# Tuning a nanobody against a bacterial metallopeptidase family protein

The target was a bacterial protein of the metallopeptidase family, or possibly one domain of it. The binding site spanned helices, exposed strand backbone and a largely hydrophobic loop.

Target sequence: MIISRSVFERLVVQALDDLPEEFLAALDNVDVVIEREPTREQRLAAGVGGGTLFGLYEGVPQTEREGYGFVLPDKITIFKGPIMRYARTHAEIREIVRDTVIHELAHHFGISDERLRELGRY

Starting nanobody: QVQLQESGGGLVQPGGSLRLSCAASGFPFVLFRMSWVRQAPGEGREWVSSISRRGRNKYYADSVKGRFTIARDNVKNTLYLLMDSLKSDDTAVYYCARPEDDSGGYSWGQGTQVTVSS

Predicted starting complex, target first:
Amino acid sequence: MIISRSVFERLVVQALDDLPEEFLAALDNVDVVIEREPTREQRLAAGVGGGTLFGLYEGVPQTEREGYGFVLPDKITIFKGPIMRYARTHAEIREIVRDTVIHELAHHFGISDERLRELGRY
Amino acid sequence: QVQLQESGGGLVQPGGSLRLSCAASGFPFVLFRMSWVRQAPGEGREWVSSISRRGRNKYYADSVKGRFTIARDNVKNTLYLLMDSLKSDDTAVYYCARPEDDSGGYSWGQGTQVTVSS
């Protein structure tokens, strides 16, 4: 599927607006970044090898933040290329983005798979 | 492409007020936390303030707490810095900053000059 970057960005915003409130609150201090493809380093960090990577949570370690005047945010990167190769409709793009963000936040903040099934089954 | 355009700077007396604006385009503004940084002559860039994506959390450097207020308008894609009780030490070029997509650094605007002089 091929869509413009601006259309993809709108679908991402729409997917985030539909998140359960606890994930919206967790996401408030986390940047959402859109990239075309994961880098080799991102794929290694995610442990996917040659597999598909739809998104990735990346945090700045606390020790690296000391001594700077800046506060670097954590981020979730959404990978447009992998998502568009998999999805067939705009609704599927929104669903993949939603599920990816929920999964990445839950993994980072330690939310159990059982809790995720209760929330994610909608 | 990312575009950030700061405005609202000027010459002001100590104790005065200014409102800085940053017009953002070329990226989905609501997806990013935003920051103000400043650079005085001969100095490195100093973080001033940051605001979360939806504006629920606001952060300030100790040097500006209680005097500056950060705000954002996600409908107009605009970041603000309301500066009160200005001091000569606040003289600097003020930059609107957005985290970079690719490298972990920041994108900057061209800056707006604030001069506090008696």

Numbering runs sequentially along each chain, without an antibody scheme. The nanobody's CDR1 lay against target Glu9, Val13 and the strand around Val32. CDR2 gathered around target Asp28, while CDR3 and some framework residues covered the target loop from Gly69 to Pro73.

All structures and binding effects here were computed, and none was measured. Each design was made by changing the parent sequence, meaning the best nanobody up to that point.

## Design 1

Arg33 to Met in CDR1 left computed binding about the same, and the change was not kept. The arginine had rested on target Pro73 and hydrogen-bonded through its backbone to target Asp31. The new complex was too uncertain to show what methionine did.

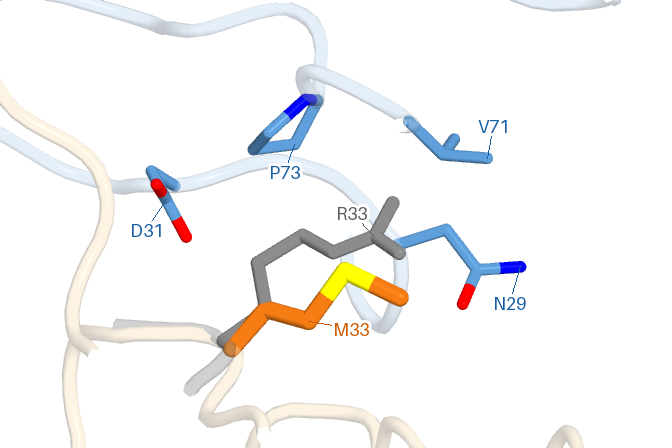
Arg33 to Met, with the old side chain gray, the new one orange, and target Asn29, Asp31, Val71 and Pro73 blue. Only one of the repeated predictions is pictured each time, with dashes for its possible hydrogen bonds; the text follows the consensus of the predictions, so the two can differ.

## Design 2

Phe32 to Ala, Pro99 to Glu and Asp102 to Glu together scored below the parent sequence. Of the old residues, only Pro99 in CDR3 had made substantial contact, against target Pro73. A charge may have suited that nonpolar spot poorly, but there was no reliable structure to separate the effects.

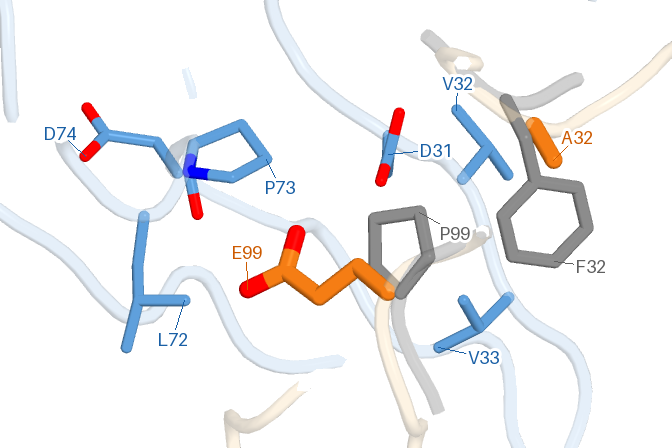
Pro99 to Glu and Phe32 to Ala near target Asp31, Val32, Leu72 and Pro73.

## Design 3

With Pro28 to Thr, Leu31 to Phe and Asp101 to Ser, computed binding went up sharply, and this became the parent sequence.

In CDR1, Leu31 had touched target Val13 and Val32. Phenylalanine kept those contacts and the backbone hydrogen bond to Val32, while also reaching target Glu9, Val12 and Ile34. The larger ring seemed to fill the hydrophobic patch between helix and strand better. Thr28 hydrogen-bonded to target Glu9, where proline had only packed.

In CDR3, Ser101 stayed against target Val33 and added a backbone hydrogen bond to target Lys75. Binder Arg53 also gained contact with target Val32. This design alone could not assign the credit.

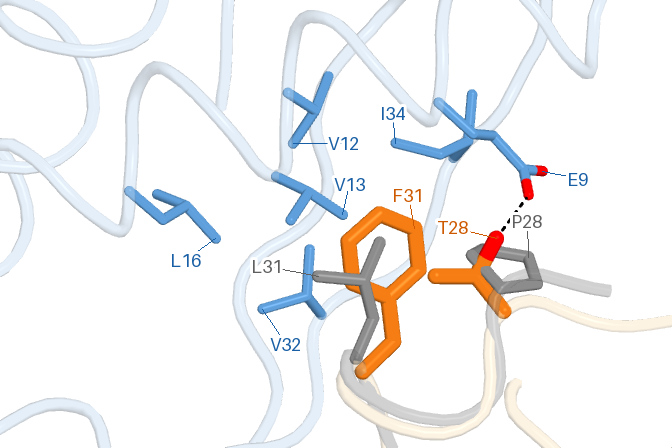
Leu31 to Phe and Pro28 to Thr with target Glu9, Val12, Val13, Val32 and Ile34.

## Design 4

Asn57 to Ser in CDR2 scored level with the parent sequence and was dropped. The shorter serine lost asparagine's hydrogen bond to target Asp28, perhaps cheaply because other CDR2 residues also held that aspartate.

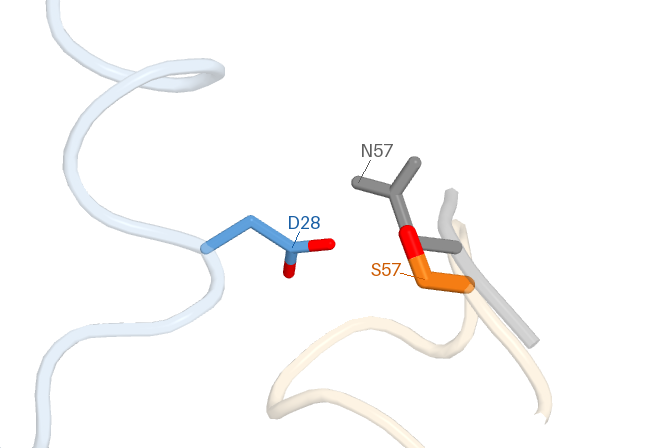
Asn57 to Ser beside target Asp28.

## Design 5

Thr28 to Val, Phe31 to Leu and Tyr106 to Phe scored far below the parent sequence. Valine lacked the hydroxyl for bonding to target Glu9, and leucine packed only against target Val13 and Val32. Hydrogen bonds from binder positions 31, 33 and 53 to the target stretch from Val30 to Val32 also disappeared, suggesting a looser fit along the strand. In CDR3, Phe106 settled against target Tyr68.

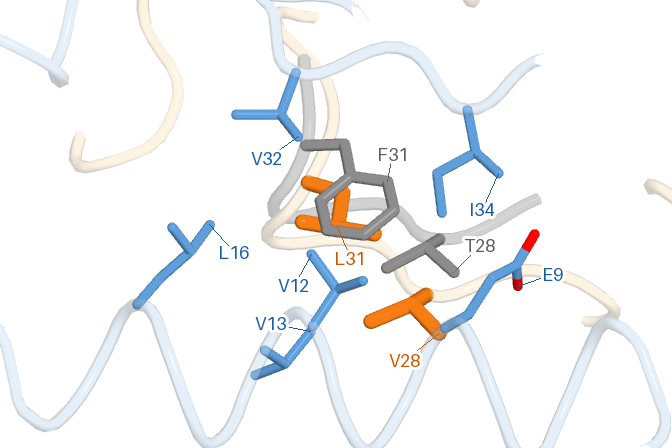
Phe31 to Leu and Thr28 to Val with target Glu9, Val12, Val13, Val32 and Ile34.

## Design 6

Arg56 to Asn in CDR2 made little difference to computed binding and was not kept. Asparagine lost the salt bridge to target Glu21 and only grazed target Asp28, so the arginine's contacts apparently added little overall.

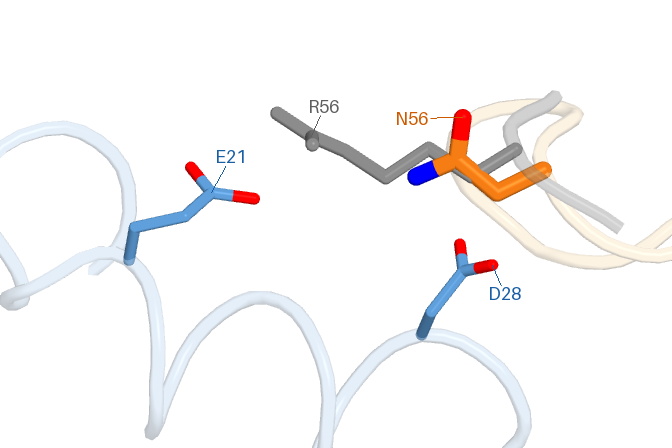
Arg56 to Asn near target Glu21 and Asp28.

## Design 7

After Phe32 to His in CDR1, computed binding held steady, and phenylalanine stayed. Histidine replaced packing against target Asp31 with a hydrogen bond, seemingly an even trade. Binder Ser101 shifted its packing from target Val33 to Lys75.

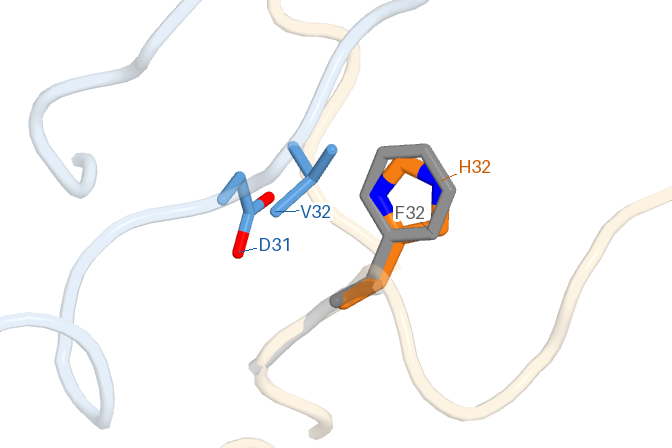
Phe32 to His beside target Asp31 and Val32.

## Design 8

Arg33 to Met, Arg54 to Phe and Ser103 to Thr roughly tied with the parent sequence, which was retained. Met33 preserved the contacts with target Asp31 and Pro73. Phe54 kept its backbone bond to target Asp28 and added packing there, while Thr103 found no lasting partner. Binder Arg53 lost contact with target Val32, so gains and losses may have cancelled.

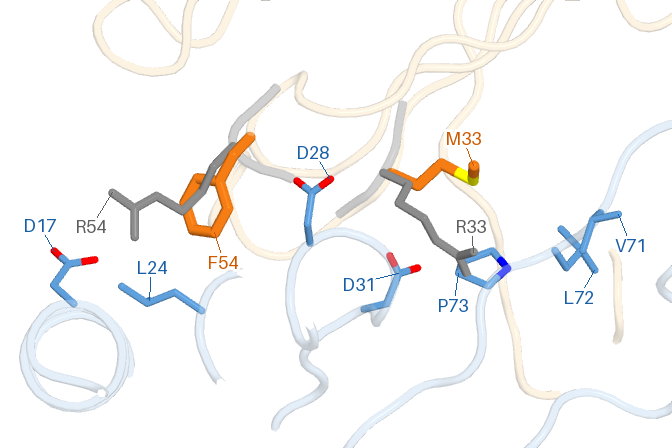
Arg33 to Met and Arg54 to Phe with target Asp17, Leu24, Asp28, Asp31 and Pro73.

## Design 9

Tyr106 to Phe in CDR3 was about as likely to bind, by the model, and was set aside. Tyrosine had only brushed target Phe70 and Val71. Phenylalanine packed against that Phe70 without evident benefit.

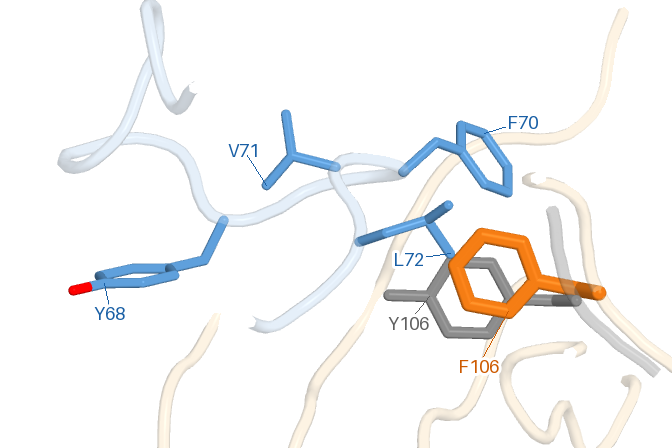
Tyr106 to Phe near target Tyr68, Phe70, Val71 and Leu72.

## Design 10

Arg33 to Met, now alone on the current parent sequence, raised computed binding and was carried forward. Its contacts with target Asp31 and Pro73 were unchanged, and binder Asn57 gained packing against target Asn29.

An uncharged side chain plausibly suited the hydrophobic loop better. Still, the contacts did not clearly explain the gain, and the ties in designs 1 and 8 suggested that it depended on the surrounding sequence.

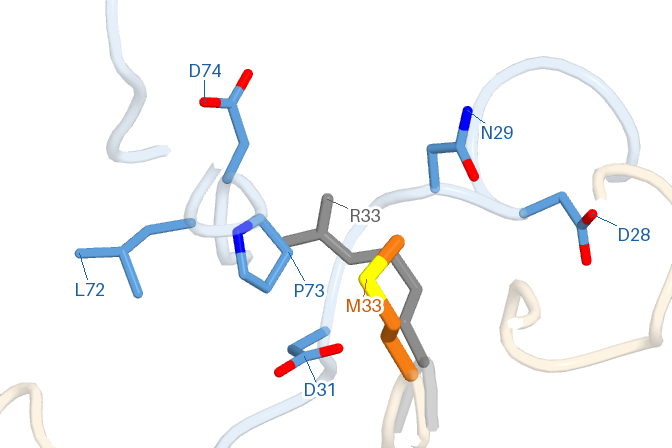
Arg33 to Met with target Asn29, Asp31, Leu72 and Pro73.

## Design 11

Phe31 to Met, Arg53 to Trp and Gly104 to Leu sent computed binding far down. Phe31 had filled the hydrophobic patch, Arg53 in CDR2 had hydrogen-bonded to the target backbone at Leu27, Asp28 and Val30, and Gly104 had scarcely met target Leu72. Disturbing CDR1 and CDR2 together was a likely cause, although the model could not place this nanobody reliably.

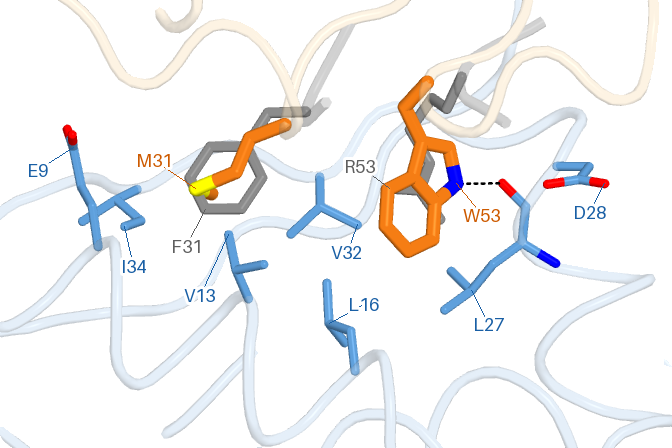
Phe31 to Met and Arg53 to Trp with target Val13, Leu27, Asp28, Val32 and Ile34.

## Design 12

Tyr106 to Phe, retried with Met33 present, again scored about the same and was not adopted. The ring exchanged contact with target Leu72 for target Phe70, one hydrophobic neighbour for another.

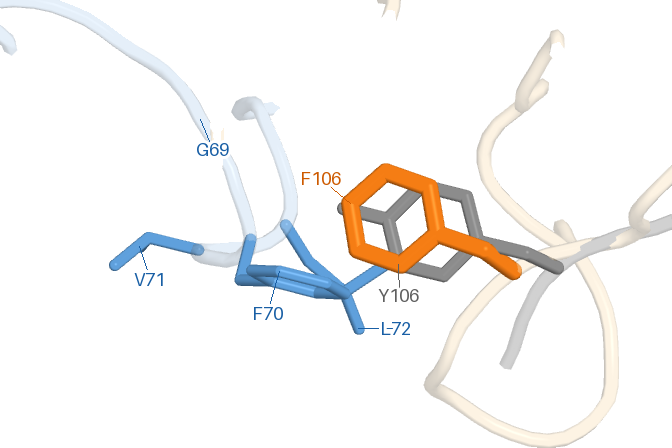
Tyr106 to Phe beside target Gly69, Phe70, Val71 and Leu72.

## Design 13

Pro99 to Tyr in CDR3 scored above the parent sequence and replaced it. Proline had touched target Pro73, whereas tyrosine spanned Leu72 as well. Binder Met33 and Tyr59 both gained contact with target Val71. Fuller coverage of this nonpolar loop probably outweighed the packing lost by binder Ser101 and Tyr106.

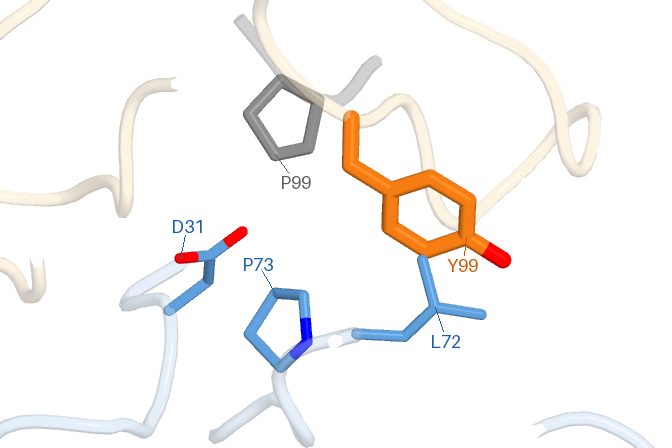
Pro99 to Tyr with target Asp31, Leu72 and Pro73.

## Design 14

Phe31 to Leu, Met33 to Gly and Ser101 to Asp made the nanobody much less likely to bind, by the model. Leucine gave up target Glu9, Val12 and Ile34, and glycine had no side chain to lay against target Val71 and Pro73. Asp101 formed a salt bridge with target Lys75 but sat near the like-charged target Glu35. The new ion pair apparently could not offset the losses.

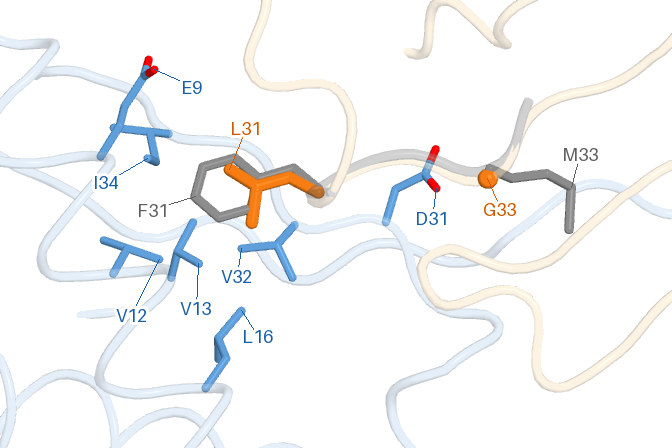
Phe31 to Leu and Met33 to Gly with target Val12, Val13, Asp31, Val32 and Ile34.

## Design 15

Arg56 to Leu, Asn57 to Asp and Tyr59 to Phe, all in CDR2, left computed binding essentially unchanged and were not kept. Leu56 lost the salt bridge to target Glu21, but binder Arg54 took it over. Phe59 lost the hydrogen bond to target Asn29, but Asp57 supplied one, despite lying near the negative target Asp28. This exchange of partners may explain the tie.

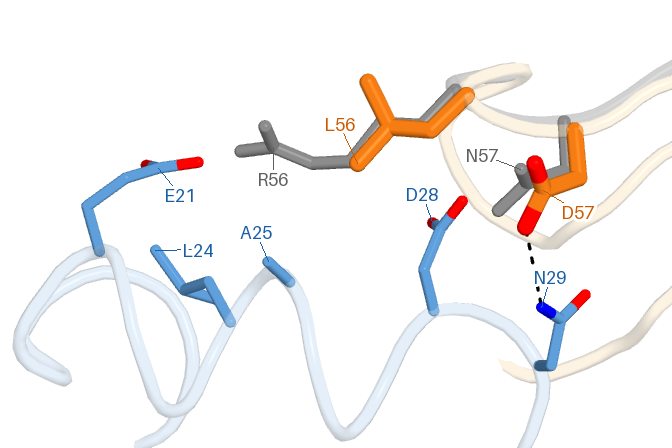
Arg56 to Leu and Asn57 to Asp near target Glu21, Ala25, Asp28 and Asn29.

## Design 16

With Phe31 to Leu, Asp102 to Thr and Ser103 to Thr, computed binding went down. Leucine again covered less of the patch, a likely contributor. In CDR3, Thr102 lost both a salt bridge to target Lys75 and a possible repulsion from target Glu35. Position 103 had no stable contact before or after.

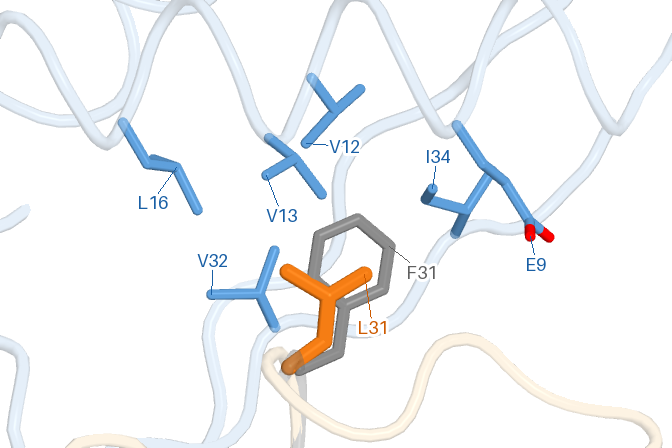
Phe31 to Leu with target Glu9, Val12, Val13, Val32 and Ile34.

## Design 17

Thr28 to Pro, Phe31 to Leu and Met33 to Phe scored far below the parent sequence. The two reversions removed the hydrogen bond to target Glu9 and shrank the hydrophobic contact. Phe33 retained methionine's partners, but binder Tyr99 lost target Pro73, possibly through crowding between the rings.

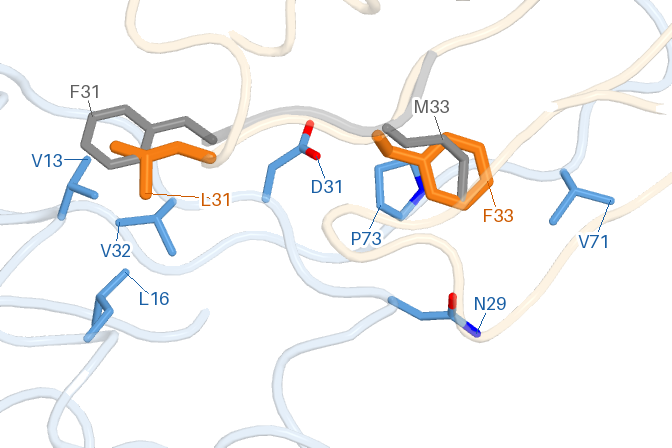
Phe31 to Leu and Met33 to Phe with target Val13, Asp31, Val32, Val71 and Pro73.

## Design 18

Phe31 to Leu, Arg53 to His and Asn57 to Thr lowered computed binding steeply. Thr57 kept the hydrogen bond to target Asp28. His53 made contacts along target Asp28 to Asp31 but lost Leu27 and Val32. Its new polar contacts did not rescue the design, though any cost of histidine could not be separated from the reduced packing of Leu31.

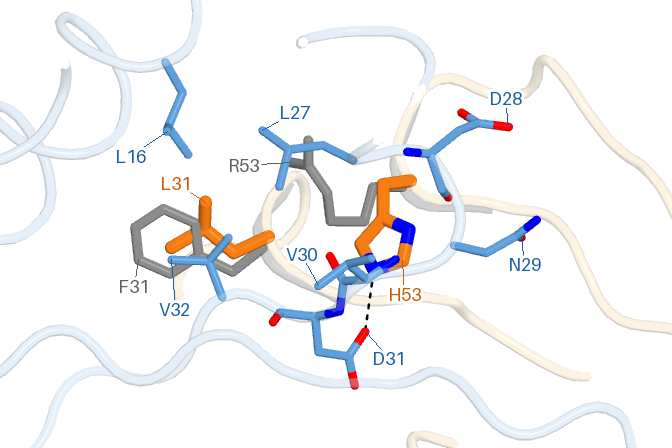
Phe31 to Leu and Arg53 to His with target Leu27, Asp28, Val30, Asp31 and Val32.

## What the target wants from a binder

Design 13 was the best overall, scoring far above the start with a confidently predicted interface. It carried Pro28 to Thr, Leu31 to Phe, Arg33 to Met, Pro99 to Tyr and Asp101 to Ser.

Final nanobody: QVQLQESGGGLVQPGGSLRLSCAASGFTFVFFMMSWVRQAPGEGREWVSSISRRGRNKYYADSVKGRFTIARDNVKNTLYLLMDSLKSDDTAVYYCARYESDSGGYSWGQGTQVTVSS

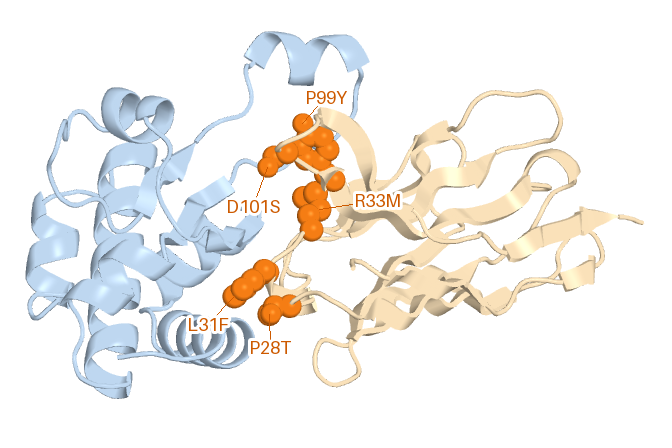
The final complex, with the target pale blue, the nanobody pale orange and side chains that differ from the start as orange spheres.

The predictions favored phenylalanine at binder position 31, covering target Val12, Val13, Val32 and Ile34, alongside a hydrogen-bonding threonine at 28 facing target Glu9. Every design that gave up Phe31 scored lower, although neither position was ever changed alone. Single changes supported a flexible, nonpolar methionine at 33 and an aromatic tyrosine at 99, together covering target Val71 to Pro73.

In CDR2, the predictions favored keeping the long Arg53 side chain against the target backbone, again on evidence from combined changes. Binder positions 32, 56, 57 and 106 tolerated the single changes tried. By the model, the things to avoid were combinations that put a nonaromatic side chain at 31, stripped the side chain from 33, replaced Arg53 or placed a negative charge at 99.